# Nanobody changes against a bacterial Roadblock/LC7 protein

The target was a bacterial Roadblock/LC7 domain-containing protein.

Target sequence: MDTRKASASERFARRISQIDGVASFVLVRRDGRVITHNLDDPDDLAALTTLCGLQADSIARALGFSQIDTLMLRRKEKEHLALFKLDRYFLGIIQRPDSDSEKLAQDVRSFLATLKPRTPRN

Starting nanobody, numbered sequentially along the chain: QVQLQESGGGLVQAGGSLRLSCAASGYTVSSAVNGWYRQAPGKEREFVAAILKSGGTIYADSVKGRFTISRDNAKNTVYLQMNSLKPEDTAVYYCAAMFFRRGSEYYWGQGTQVTVSS

All structures and outcomes here were computed by a structural model, so the effects are plausible predictions that no experiment has checked.

## 1. F100→Y

F100→Y, in the binder's CDR3, made binding more likely by the model. The starting design could not be placed reliably on the target, but the mutant settled with Y100 against target G32, D43, A46 and A47. Tyrosine adds only a hydroxyl, which may suit a site mixing small nonpolar side chains with polar groups. This mutant became the incumbent.

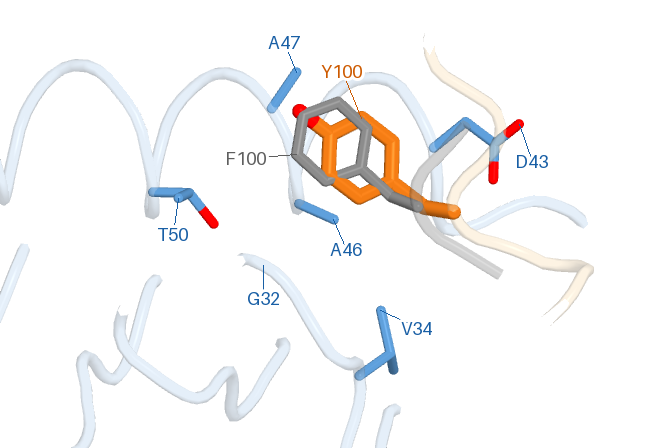
F100→Y beside target G32, V34, D43, A46, A47 and T50, with the old side chain gray, the new one orange and target residues blue. Here and below, any dashes link polar atoms that lie close in one sampled model; only those that persist from model to model count as bonds in the text.

## 2. R101→G

With R101→G, next along CDR3, predicted affinity was higher. The arginine had formed salt bridges with target D41 and D43 and leaned on P42. Glycine kept only the backbone hydrogen bond to D43. The lost contacts do not explain a gain, though glycine's flexibility may have eased the loop's fit. The change was kept alongside Y100.

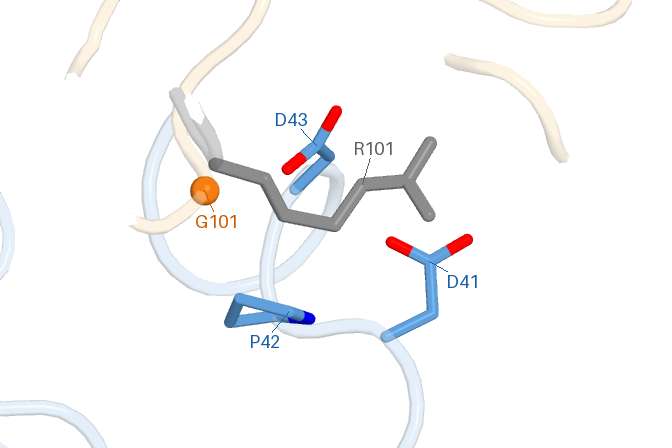
R101→G with target D41, P42 and D43.

## 3. S104→L

S104→L in CDR3 left the modelled interface about as good as before. Serine had touched target R33, whereas leucine spread across D31, G32 and R33. The binder's Y59 and D61 also gained backbone hydrogen bonds to target Q55. These additions brought no clear benefit, and the incumbent stayed.

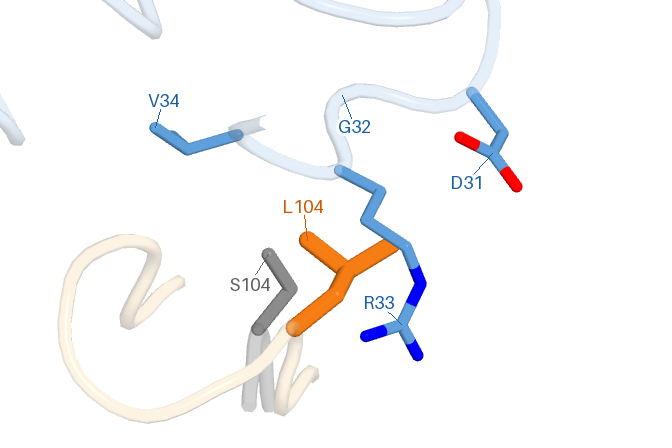
S104→L with target D31, G32, R33 and V34.

## 4. K53→H/I58→F/S104→Y/Y106→R

The mutant K53→H/I58→F/S104→Y/Y106→R was far less likely to bind, by the model, and had no dependable placement. In the incumbent's CDR2, K53 had formed salt bridges with target D41 and D43 and a backbone hydrogen bond to D44, while I58 rested on L48 and L51. In CDR3, S104 had met target R33, and Y106 had hydrogen-bonded to the backbone of D31 and G32. Histidine is shorter than lysine and mostly uncharged, making it a plausible culprit, but the four changes could not be separated.

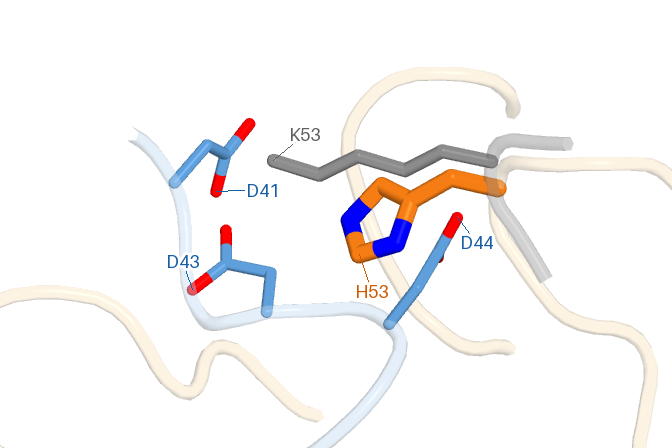
K53→H with target D41, D43 and D44.

## 5. L52→F

After L52→F in CDR2, the modelled interface deteriorated sharply. Leucine had fitted against D44 and L48 on a target helix, and with phenylalanine no convincing complex emerged. Both side chains are hydrophobic, so the ring's size or shape was probably the difficulty.

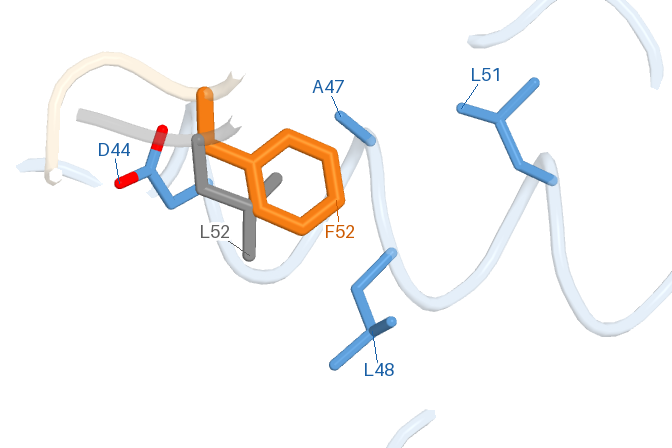
L52→F with target D44, A47, L48 and L51.

## 6. L52→K/S54→I/F99→Y/Y100→L

Predicted affinity was much lower for L52→K/S54→I/F99→Y/Y100→L, which the model could not position reliably. The changes put a charge where binder L52 had met target D44 and L48, and removed S54's hydroxyl, a hydrogen-bond partner of D44. They also took away the Y100 ring from target G32, D43, A46 and A47. Binder F99 had only grazed D43. Any of several losses could have been responsible.

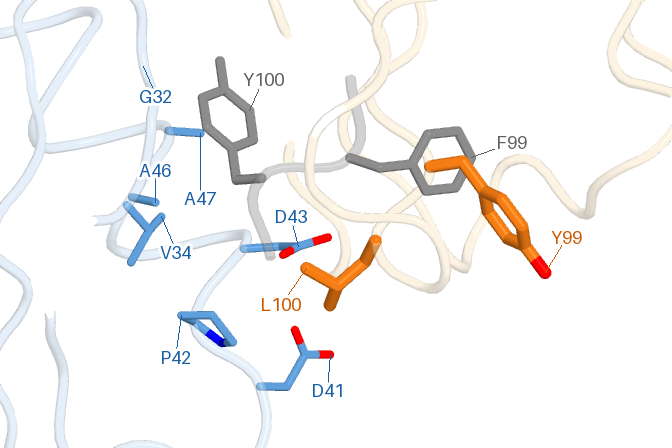
Y100→L and F99→Y, with the mutant laid onto the earlier design's pose, beside target G32, V34, D41, P42, D43, A46 and A47.

## 7. Y106→K

Y106→K in CDR3 made little difference to predicted affinity. Tyrosine's hydrogen bonds to the backbone of target D31 and G32 gave way to a faint contact between lysine and D31. Those bonds were apparently dispensable, or a positive charge near the aspartate compensated. The incumbent was retained.

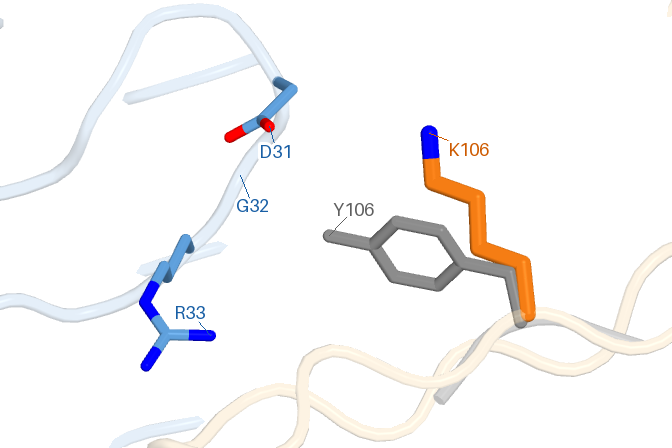
Y106→K with target D31, G32 and R33.

## 8. S54→K/Y59→F/S104→L/Y106→R

The modelled interface improved with S54→K/Y59→F/S104→L/Y106→R. In CDR2, K54 lost serine's side-chain hydrogen bond to target D44 but kept the backbone one. F59 brushed target Q55, where tyrosine had made no lasting contact. In CDR3, L104 lay against target G32, where serine had met R33, and R106 traded tyrosine's hydrogen bonds for a slight touch on D31. The unchanged binder G103 gained a main-chain hydrogen bond with target V34.

That bond, or extra positive charge facing an acidic surface, may have helped. S104→L had been neutral alone, and no single change could take the credit. All four entered the incumbent, joining Y100 and G101.

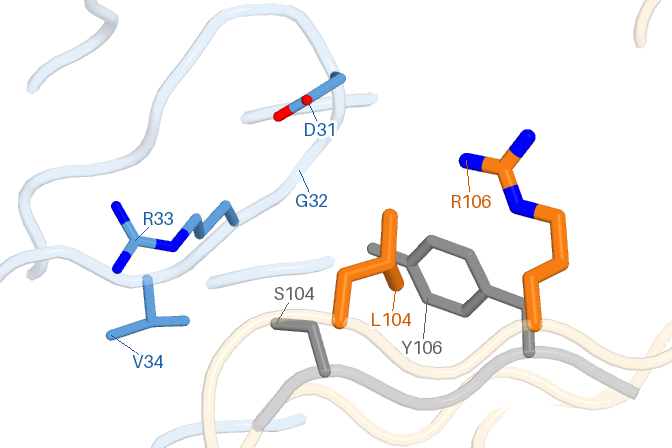
S104→L and Y106→R with target D31, G32, R33 and V34.

## 9. Y100→F

The reversion Y100→F made binding much less likely, by the model. Phenylalanine still reached target G32, A46 and A47, but lost tyrosine's contacts with V34 and D43, including the backbone hydrogen bond to D43. Binder V33 also parted from D43, and G103 lost its bond to V34. As in the first mutant, only a hydroxyl separated the designs. It may help seat the ring and the surrounding loop, although no specific partner for it was evident.

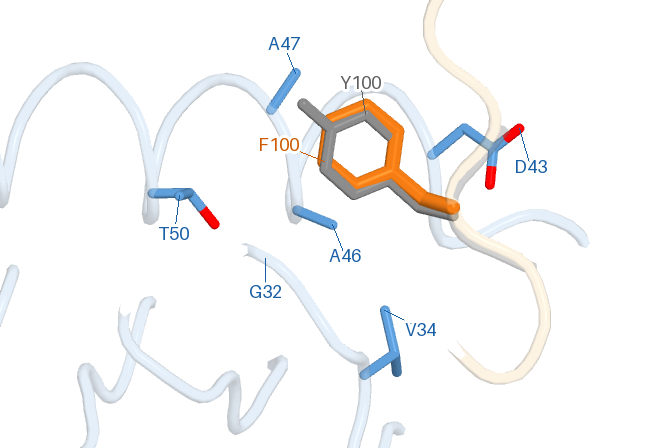
Y100→F with target G32, V34, D43, A46, A47 and T50.

## 10. K53→L

K53→L in CDR2 lowered predicted affinity drastically, leaving no trustworthy binding mode. Lysine had lain along target D43 and D44 while forming salt bridges with D41 and D43. Leucine offered hydrocarbon without the charge or reach. Together with the earlier histidine mutant, this suggested that the acidic cluster needs a long, positive partner here.

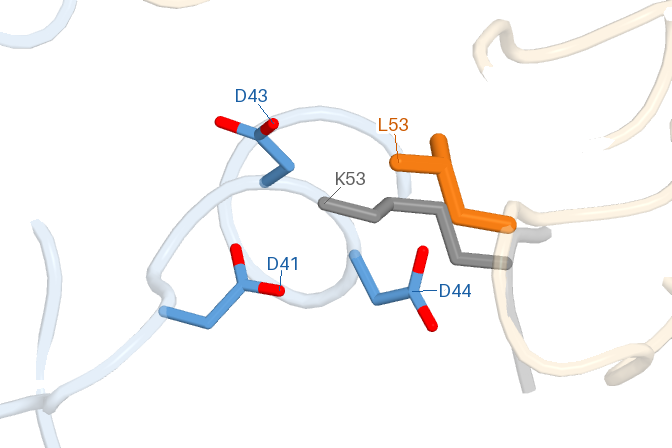
K53→L with target D41, D43 and D44.

## 11. V33→W

With V33→W in the binder's CDR1, the modelled interface deteriorated badly. Valine had sat against target D43 and A47, on the same helix that CDR2 and CDR3 contacted, and the tryptophan mutant found no stable placement. The large indole probably had too little room.

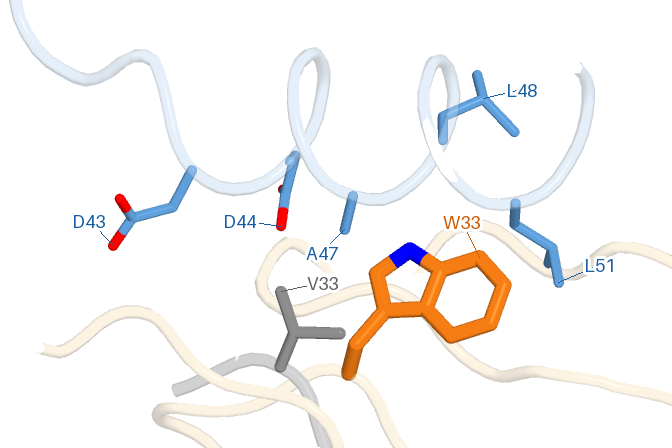
Binder V33→W with target D43, D44, A47, L48 and L51.

## 12. K54→R/I58→L/Y100→N/L104→I

By the model, K54→R/I58→L/Y100→N/L104→I was far less likely to bind. R54 preserved the backbone hydrogen bond to target D44, while L58 kept L48 but lost L51. N100 retained the backbone bond to D43 and none of the ring's packing. I104 left target G32 for T50 and a main-chain bond with D31, and binder G103 lost its bond to V34. New contacts from binder K53 to target D41, and from M98 to A46 and A47, did not compensate. Losing the tyrosine was a likely contributor, though not isolated here.

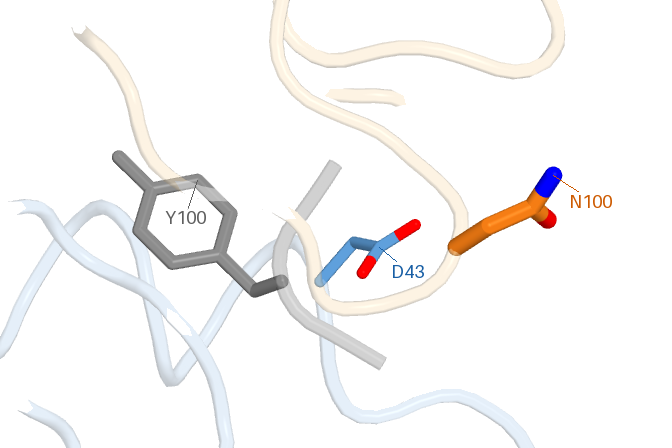
Y100→N beside target D43, with the old binder laid onto the new pose.

## 13. L52→Y

Predicted affinity fell steeply with L52→Y. The incumbent's leucine lay against target D44, whereas the mutant could not be docked with confidence. A hydroxyl that might have bonded to the aspartate did not rescue an aromatic ring here, again suggesting limited space.

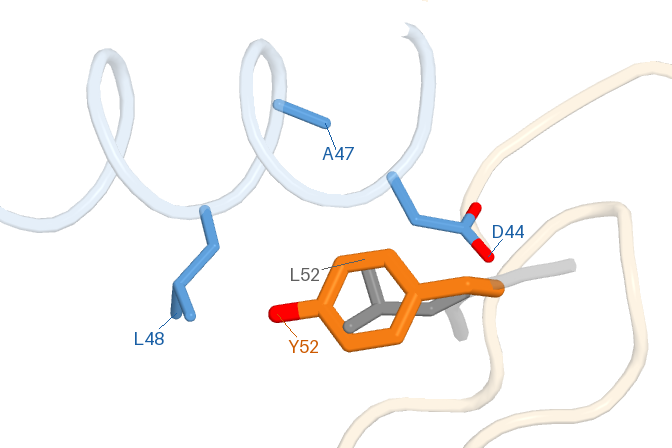
L52→Y with target D44, A47 and L48.

## 14. L52→R

L52→R left the binder much less likely to bind, by the model. Arginine could in principle pair with target D44, which leucine had touched, yet no credible complex formed. Rings and long basic side chains had now all fared poorly here, so a compact, nonpolar fit seemed to matter more than complementary charge.

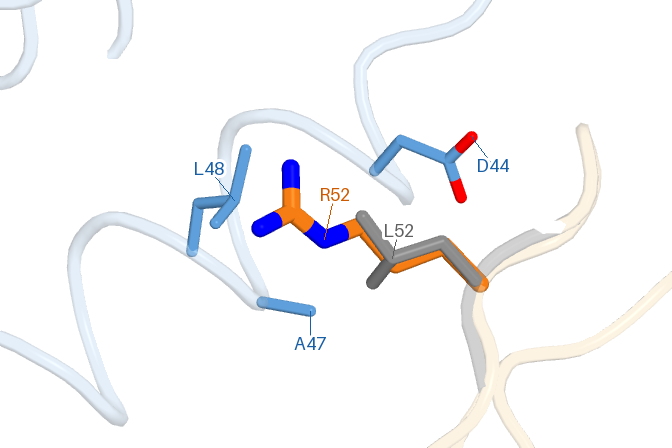
L52→R, with the mutant laid onto the earlier design's pose, beside target D44, A47 and L48.

## 15. K54→S/G101→R/L104→G/E105→D

For K54→S/G101→R/L104→G/E105→D, predicted affinity was lower. S54 regained its side-chain hydrogen bond to target D44. R101 touched P42 and kept the backbone bond to D43, but its earlier salt bridges did not return. G104 only skimmed target D31, G32 and R33, where leucine had rested on G32, and neither residue at 105 made lasting contact. Binder Y100 and G103 lost their backbone bonds to target D43 and V34, respectively. This suggested a less well seated CDR3, without identifying which change caused it.

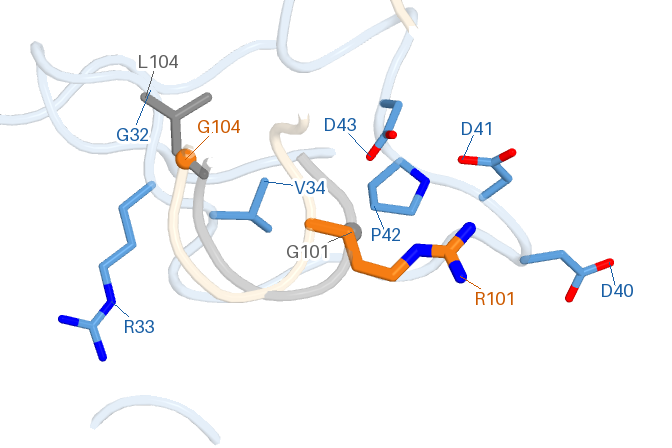
G101→R and L104→G with target G32, R33, V34, D40, D41, P42 and D43.

## 16. Y100→Q

The modelled interface deteriorated with Y100→Q, though less than with phenylalanine. Glutamine hydrogen-bonded to the backbone of target G32 and touched D43, but gave up V34, A46, A47 and the backbone bond to D43. Binder L104 gained a main-chain bond with target D31, while V33 and G101 lost their contacts with D43, and I58 left L51. A polar tip seemed to replace only part of what tyrosine supplied.

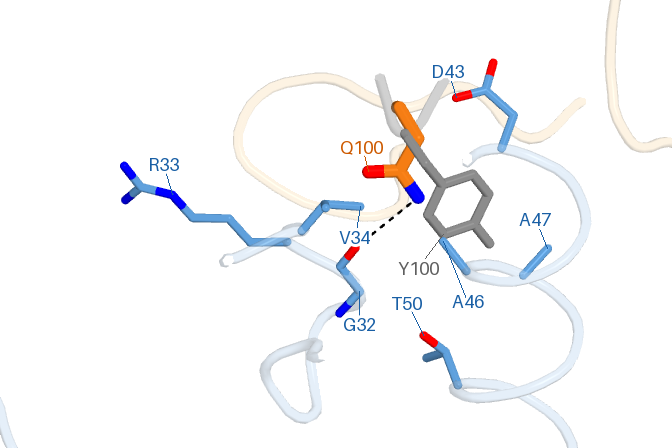
Y100→Q with target G32, R33, V34, D43, A46, A47 and T50.

## What the predictions favor

The best design was mutant 8, carrying S54→K/Y59→F/Y100/G101/S104→L/Y106→R, where Y100 and G101 came from the first two mutants. It was predicted to be far more likely to bind than the start, although confidence in its interface was only moderate.

Final sequence: QVQLQESGGGLVQAGGSLRLSCAASGYTVSSAVNGWYRQAPGKEREFVAAILKKGGTIFADSVKGRFTISRDNAKNTVYLQMNSLKPEDTAVYYCAAMFYGRGLERYWGQGTQVTVSS

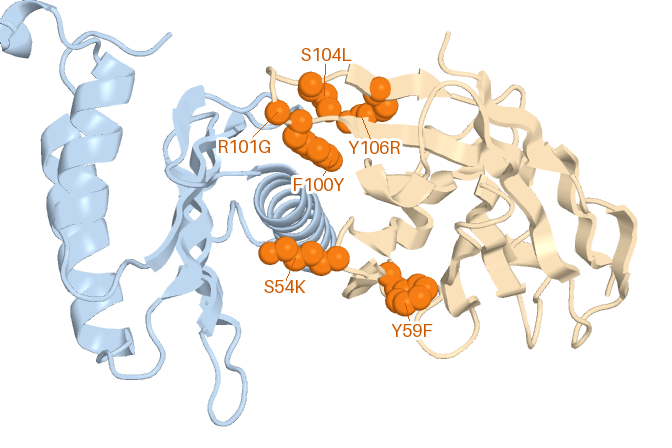
The whole final complex, with the target pale blue, the binder pale orange and side chains differing from the start as orange spheres.

The interface centered on the target's acidic D41, D43 and D44 and the adjoining helix. The predictions favor a positive lysine at binder position 53 to meet D41 and D43. At 100 they favor tyrosine, whose ring and polar tip together suited the patch formed by target G32, V34, D43, A46 and A47. They also favor compact hydrophobic residues at binder 33 and 52, and glycine over arginine at 101.

Binder K54, G101 and G103 contributed through their backbones, bonding to target D44, D43 and V34, respectively. Binder I58 covered target L48 and L51, and framework F47 met L51 and Q55, but neither was changed alone. Binder positions 104 and 106 tolerated the single changes tried.

The predictions argue against bulk at 33 or 52, a basic residue at 52, loss of charge at 53, and giving up either the ring or the hydroxyl at 100.